# Mutating a minibinder against a Rap1a immunity protein domain

The surface covered by the binder was mostly helical, with a low stretch of alanines and glycines bordered by aromatic rings and a few charged side chains. It belonged to the Rap1a immunity protein domain-containing protein of Albimonas pacifica, and the binder was a helical miniprotein of 69 residues.

Target sequence: MWRGCSNNTVKTLRNEAVLFAALASLSAVSAQAESFTAGTVMQKMEERERYAFVAGVVEGLAFARYKADGDSPAGMSCIYTWFYHEDGAVETVYAAFRKFPDNTPAGVVSALIRRRCDG

Starting binder: MLPEEIKKRIRKVLEFLVKNGGEEEIIIFLRALIEFAKEYGDEDFVEFLKELMEEFGDDYDFSELKKLL

Co-folded model of the target and the binder:
């Protein structure tokens, strides 16, 4: 009964161990055709396409932050101020995509958001 | 409910891409949003994206994006 299964730590993880096998299974599908990565954005998209893609990712992450904050706007607003109103945000994203080309674009942008808008 | 601030921002970016980009950029932007909306399972966000695609659908071919929804 208590073995099994669940675990979480930060809030209520603890379970143990159950994660290891399942995560491995999900990783196996990562070989799907043409993993779309931060490097792909920098190598395959023209500048206007790249901006459009990054803007979509930023909007999705801003929405996710709003929901994660319990429908509170402060984190979402920080993301918008950083990306749209601070000089150099787009270039910071592109530099990060070049530095971490094998990561997903959403993962890279999310990490930048956490550094700028942690909360 | 999808907050009005995010709807306004998404529409503002979309209008910028209409003026300064083209169909490919618009599709790239909306595809990224559709993927996020589906991952979070938010029906209001999905419905907003459908409304945008109908509003701009006379000018652009969103048939591939609609298959994602």
């Amino acid at each position: 009964m208590w073995r099994g299964c669940s675990n979480n730590t930060v809030k209520t993880l603890r379970n143990e161990a159950v994660l290891f096998a399942a995560l491995a299974s999900l990783s196996a599908v990562s070989a799907q055709a043409e993993s779309f990565t931060a490097g792909t954005v920098m190598q395959k998209m023209e500048e206007r396409e790249r901006y459009a893609f990054v803007a979509g990712v930023v909007e999705g992450l801003a929405f996710a932050r709003y929901k994660a904050d319990g429908d509170s706007p402060a984190g979402m607003s920080c993301i918008y101020t950083w990306f749209y109103h601070e000089d150099g945000a787009v270039e910071t994203v592109y530099a990060a995509f070049r530095k971490f080309p094998d990561n997903t674009p959403a993962g890279v942008v999310s990490a930048l958001i956490r550094r700028r808008c942690d909360g | 409910m999808l907050p009005e601030e995010i709807k306004k921002r998404i529409r503002k970016v979309l209008e910028f891409l209409v003026k300064n980009g083209g169909e490919e950029e618009i599709i790239i932007f909306l595809r990224a949003l559709i993927e996020f909306a589906k991952e979070y399972g938010d029906e209001d966000f999905v419905e907003f994206l459908k409304e945008l695609m109908e509003e701009f659908g006379d000018d652009y071919d969103f048939s591939e994006l609609k298959k994602l929804l």

All structures and binding effects described here were computed, and none was tested by experiment. Each candidate was compared with the parent sequence, meaning the best design up to that point.

## Phe45Arg

With Phe45Arg, recognition of the target was predicted to deteriorate sharply. Phe45, in the binder's third helix, had rested against target Phe63, and with arginine there the binder could no longer be placed reliably. A charged group was probably a poor partner for that aromatic patch, and the starting sequence remained the parent.

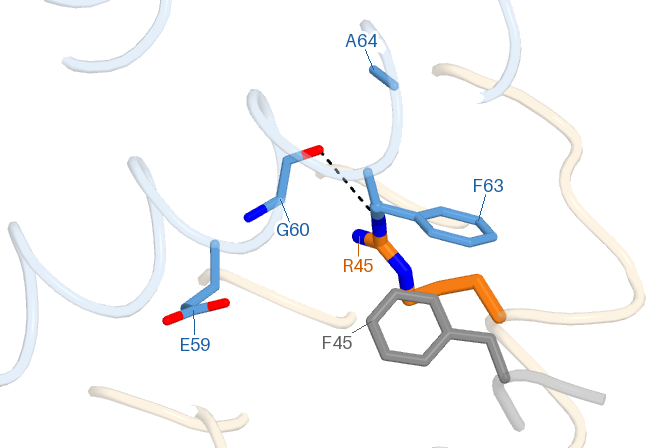
Phe45Arg, with the old side chain in gray, the new one in orange, and target Glu59, Gly60, Phe63 and Ala64 in blue. In every panel, a dashed line is a polar contact in that particular model; some don't hold up in repeat predictions, and the text doesn't count them.

## Ile6Phe

The modeled complex suggested that Ile6Phe tightened binding greatly. Both side chains reached target Phe63 from the first helix, but with phenylalanine, binder Pro3 also met target Met76, and binder Glu5 met target Ser77. The larger, flat ring may have fitted Phe63 better and settled that end of the helix. This candidate became the parent sequence.

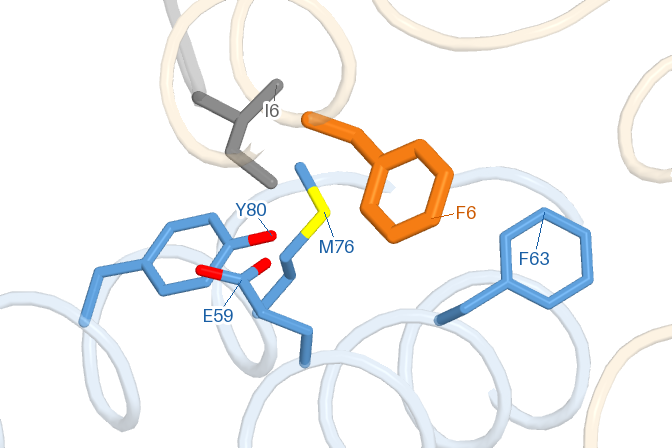
Ile6Phe beside target Glu59, Phe63, Met76 and Tyr80.

## Val13Ala

Computationally, the binder carrying Val13Ala bound far less favorably than its parent. Valine had touched target Tyr84 from the first helix, whereas alanine kept no lasting contact. Binder Phe16 left target Tyr51, and the contacts just gained by Pro3 and Glu5 disappeared.

A new salt bridge from binder Arg9 to target Glu59 did not compensate, nor did contact between binder Ala32 and target Phe53. Valine's branched side chain apparently helped seat the whole helix, and it was retained.

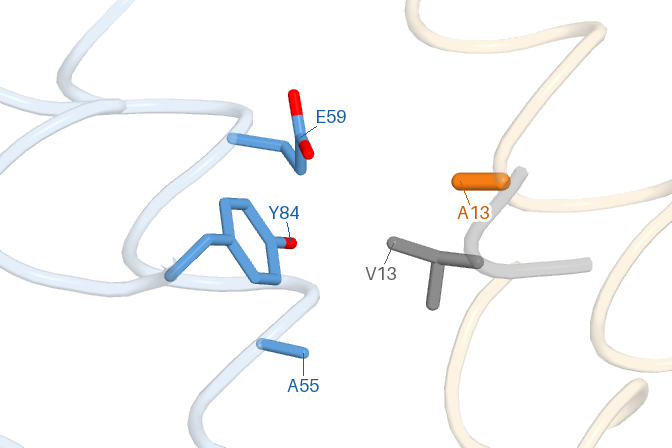
Val13Ala with target Ala55, Glu59 and Tyr84.

## Glu64Leu

Glu64Leu was expected to raise affinity for the target, and it was carried forward. Neither residue engaged the target consistently from this site in the fourth helix, so the contacts did not explain the gain. Leucine might have stabilized the binder's own fold, but that is conjecture.

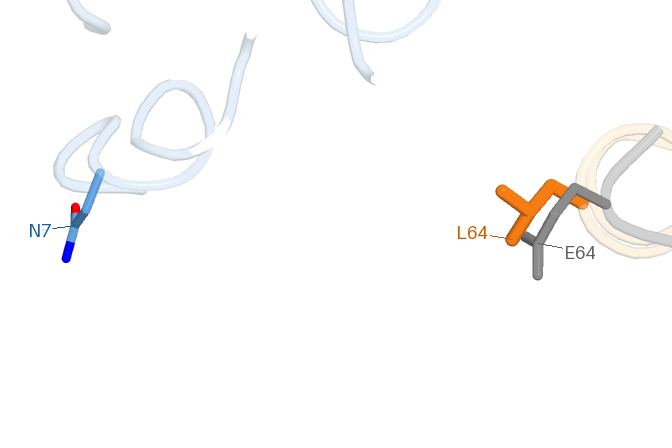
Glu64Leu with target Asn7.

## Phe6Ile

On reverting position 6 with Phe6Ile, predicted recognition deteriorated greatly. Isoleucine still reached target Phe63 and picked up Met76, but lost the ring's contact with Glu59. The binder shifted, separating its Glu5 from target Ser77 and its Phe36 from target Val57. This supported the idea that the ring helped position the entire binder, and Phe6 stayed.

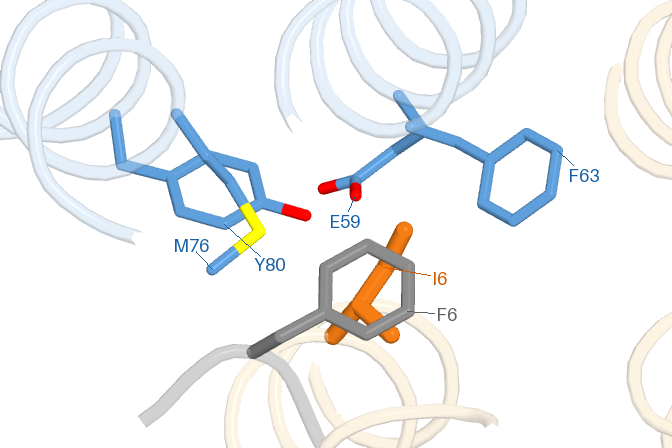
Phe6Ile among target Glu59, Phe63, Met76 and Tyr80.

## Arg11His

The model suggested that Arg11His left binding essentially unchanged. Although position 11 lay in the first helix, neither side chain made sustained contact with the target, which probably accounted for the tolerance. The mutation was not kept.

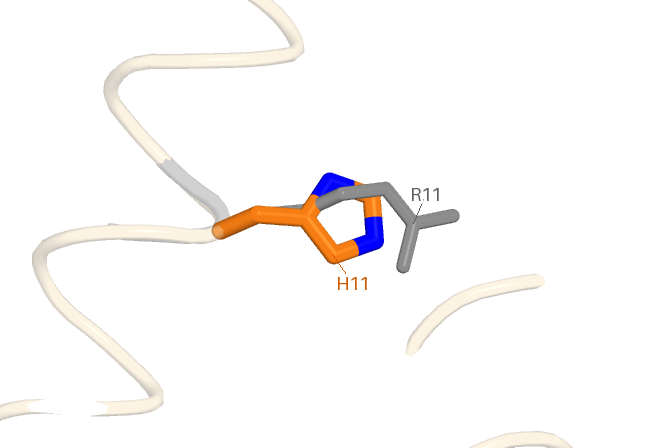
Arg11His, with no target residue near enough to be drawn.

## Arg9Ser

Computationally, the Arg9Ser candidate bound more favorably than the parent sequence. Arginine had stretched from the first helix across target Glu59, Tyr80 and Tyr84 and hydrogen-bonded to His85. Serine kept the Tyr80 contact and formed a hydrogen bond to Glu59.

Despite its shorter reach, a small hydroxyl may have suited this spot better than a long, flexible side chain that is costly to immobilize. Ser9 joined Phe6 and Leu64 in the parent sequence.

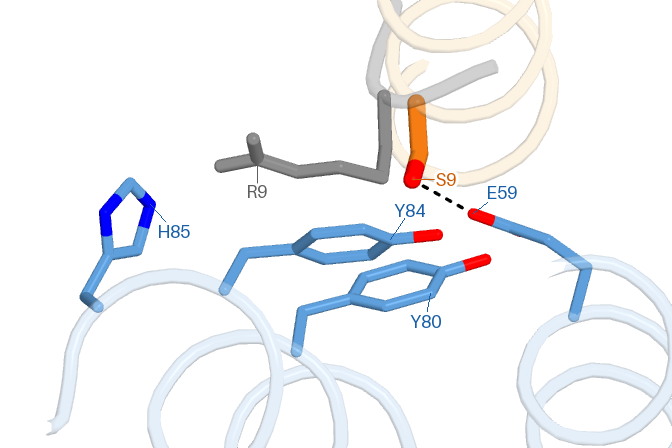
Arg9Ser with target Glu59, Tyr80, Tyr84 and His85.

## Phe36Ile

Phe36Ile was expected to leave affinity about intact. From the second helix, isoleucine covered target Val57, Gly60 and Leu61 just as phenylalanine had, suggesting that hydrophobic bulk sufficed without a ring. Contacts elsewhere were traded: binder Tyr40, for example, reached target Lys67 but lost its hydrogen bond to the Gly60 backbone. The parent kept Phe36.

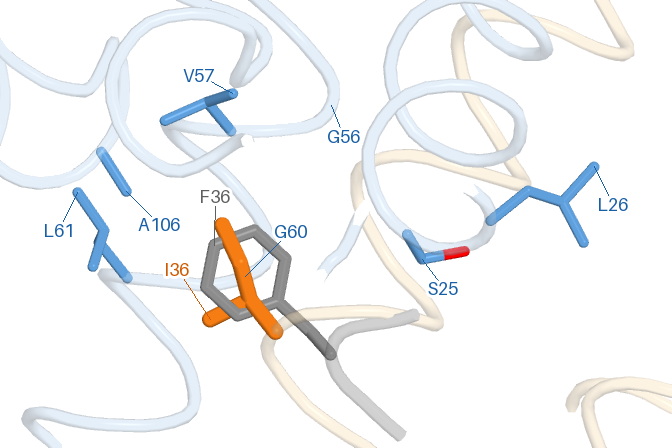
Phe36Ile with nearby target residues, including Val57, Gly60 and Leu61.

## Phe6Tyr

With Phe6Tyr, recognition was predicted to worsen. Tyrosine preserved the contacts with target Glu59 and Phe63, added Met76, and hydrogen-bonded to the Glu59 backbone, while binder Tyr40 lost its packing against target Gly60. Burying a hydroxyl means stripping away its water, and the new bond perhaps failed to repay that cost. Phenylalanine was retained.

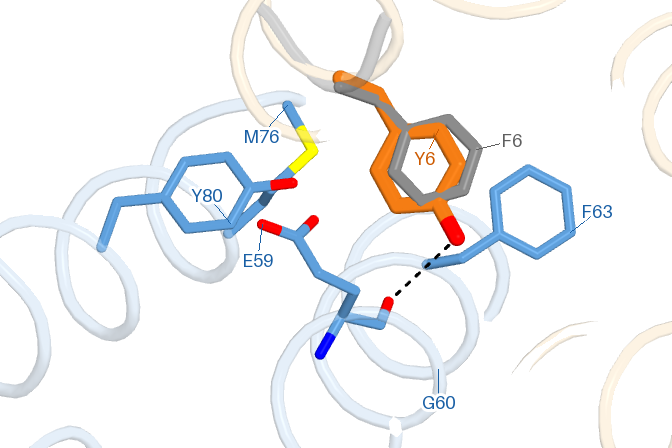
Phe6Tyr beside target Glu59, Gly60, Phe63, Met76 and Tyr80.

## Tyr40Phe

The modeled complex indicated no real change in binding with Tyr40Phe. This second-helix ring still lay against target Phe63 and Ala64, although it no longer touched Gly60 or hydrogen-bonded to its backbone. The hydroxyl therefore seemed to contribute little on balance, and the parent sequence stood.

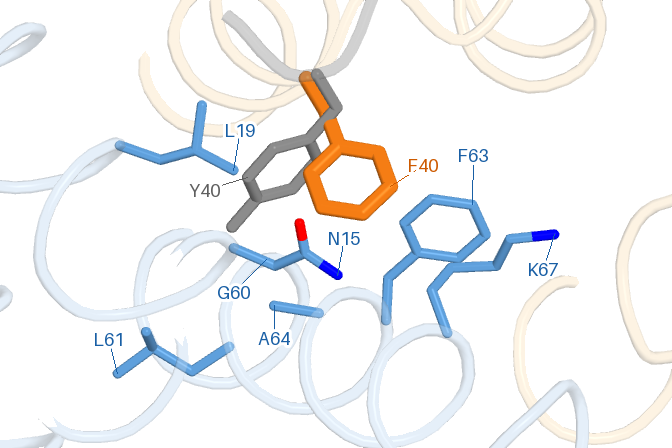
Tyr40Phe with surrounding target residues, including Gly60, Phe63, Ala64 and Lys67.

## Phe29Arg

In the computation, the binder carrying Phe29Arg fared far worse than its parent. Phe29 had extended from the second helix over target Ala52, Ala55, Gly56 and Glu59, and the arginine variant yielded no dependable binding arrangement. Alanine and glycine leave room for a ring to lie close to a helix but offer little to satisfy a buried charge. Nearby Glu59 evidently could not make up for that, and Phe29 stayed.

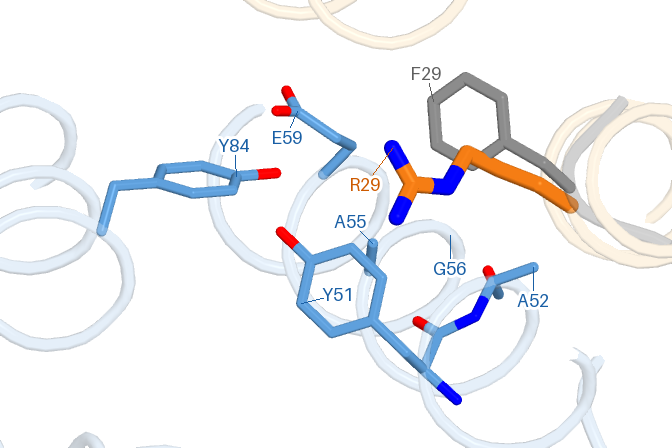
Phe29Arg, superimposed on the earlier design's pose, with target residues including Ala52, Ala55, Gly56 and Glu59.

## Phe45Val

Phe45Val was expected to lower affinity and was not adopted. Valine still touched target Phe63, and binder Ala32 gained target Phe53, but binder Leu33 lost target Gly56 and binder Tyr40 let go of target Gly60. Together with the arginine result, this suggested that position 45 needed size or aromatic shape as well as hydrophobicity.

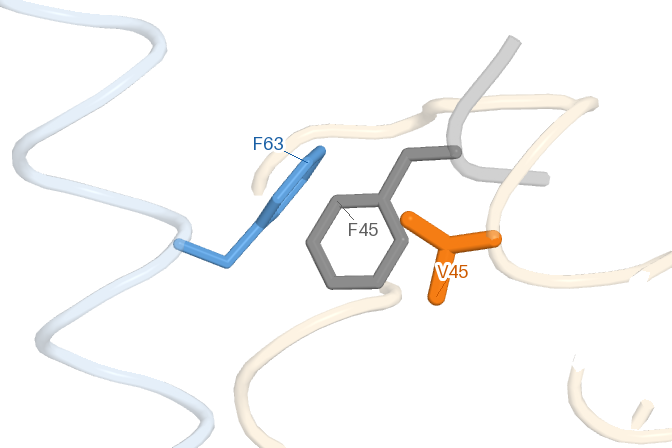
Phe45Val next to target Phe63.

## Ile10Lys

With Ile10Lys in place, predicted recognition fell steeply. Isoleucine in the first helix had leaned against target Glu59, and lysine kept that contact while adding a salt bridge. However, binder Phe6 exchanged target Glu59 for Met76, and binder Tyr40 lost its hold on target Gly60. The ion pair probably could not pay for bringing a charge into a closely packed region, so Ile10 remained.

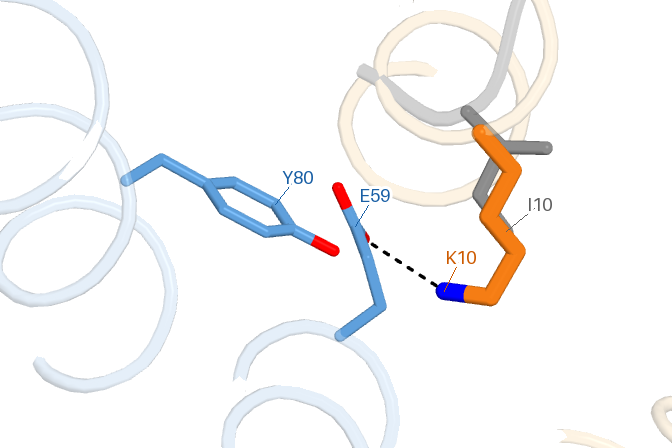
Ile10Lys with target Glu59 and Tyr80.

## Glu35Tyr

The model suggested that Glu35Tyr neither tightened nor loosened binding appreciably. Neither side chain held a contact with the target from this second-helix position, so the added ring apparently found nothing useful to cover. Binder Phe36 lost touch with target Leu61 at no evident cost, and the mutation was set aside.

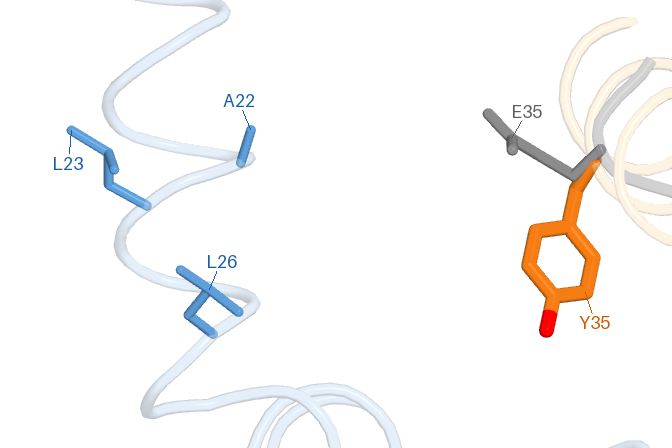
Glu35Tyr with target Ala22, Leu23 and Leu26.

## Glu5Leu

Computationally, the Glu5Leu candidate bound comparably to the parent sequence. Early in the first helix, leucine covered target Met76, Ser77 and Tyr80 as glutamate had, without the hydrogen bond to Ser77. Binder Phe6 gained target Met76, while binder Tyr40 disengaged from target Gly60. Nonpolar packing may have offset the lost hydrogen bonds, and Glu5 was kept.

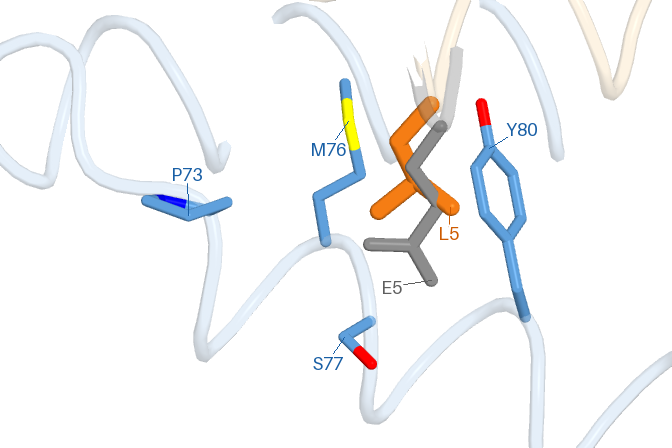
Glu5Leu beside target Pro73, Met76, Ser77 and Tyr80.

## Glu25Asp

Glu25Asp was expected to leave affinity much as it was. Glutamate in the second helix had touched target Arg48 and Ala52 while sitting near the like charge of Glu49. The shorter aspartate gave up Ala52 but formed a salt bridge with Arg48 and a hydrogen bond to the Glu49 backbone. Competition from water may have limited the value of these bonds, and the parent was unchanged.

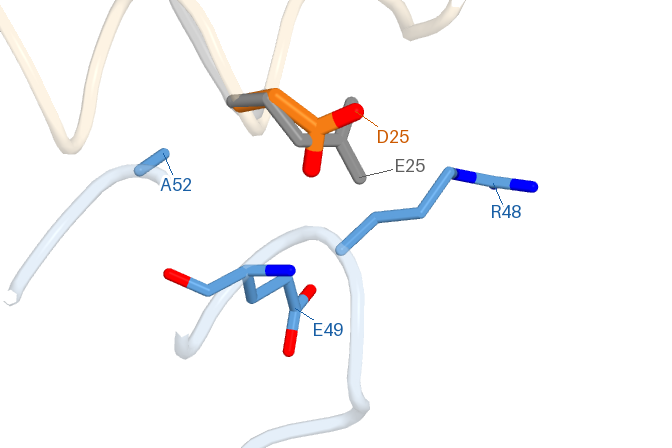
Glu25Asp with target Arg48, Glu49 and Ala52.

## Glu39Ser

With Glu39Ser, recognition was predicted to continue largely unaltered. Neither residue had a persistent partner on the target, so length and charge appeared to matter little at this second-helix site. The mutation was not carried forward.

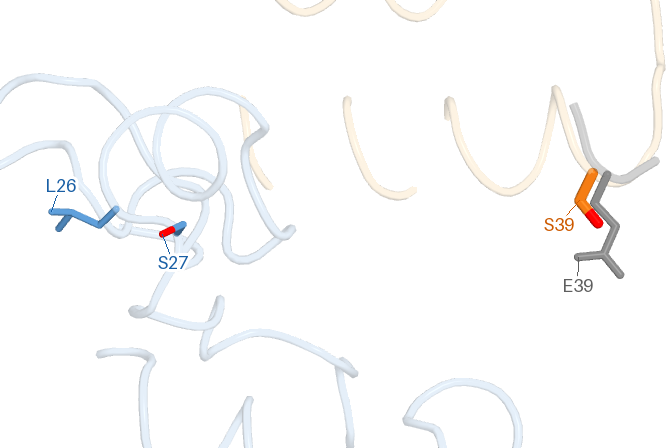
Glu39Ser with target Leu26 and Ser27.

## Asn20Lys

The modeled complex suggested that Asn20Lys made little difference to binding. Asparagine in the first helix had only grazed target Arg48, while lysine hydrogen-bonded to it through the binder's backbone. Such a bond does not require a particular side chain, which may explain why lysine offered no advantage. Asn20 stayed.

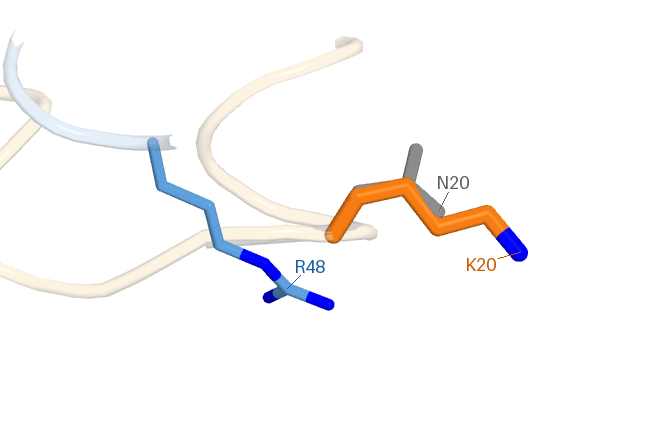
Asn20Lys near target Arg48, with the old binder superimposed on the new pose.

## Ile6Phe+Arg9Ser+Glu64Leu

The best design overall carried Ile6Phe+Arg9Ser+Glu64Leu. It was predicted to bind far better than the starting binder, and its interface was modeled with confidence.

Final sequence: MLPEEFKKSIRKVLEFLVKNGGEEEIIIFLRALIEFAKEYGDEDFVEFLKELMEEFGDDYDFSLLKKLL

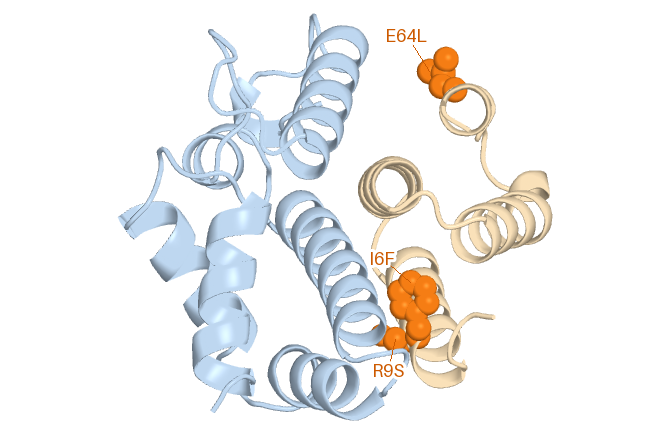
The final complex, with the target in pale blue, the binder in pale orange, and the side chains of Ile6Phe+Arg9Ser+Glu64Leu as orange spheres.

The predictions favored a binder that laid hydrophobic side chains over the target's alanine- and glycine-rich helix and gathered aromatic rings around target Phe63. On the binder, that meant phenylalanine at positions 6, 29 and 45, with branched nonpolar residues at 10 and 13. Position 36 accepted phenylalanine or isoleucine, and position 40 tyrosine or phenylalanine. Serine was preferred to arginine at position 9, facing target Glu59, and leucine helped at 64 for reasons the contacts did not reveal. The substitutions tried at binder positions 5, 11, 20, 25, 35 and 39 were roughly neutral.

The models disfavored positive charge at binder positions 10, 29 and 45, smaller side chains at 6, 13 and 45, and a hydroxyl on the ring at 6. An extra salt bridge or hydrogen bond was no assurance of better predicted affinity, which appeared to depend more on well-fitted nonpolar packing.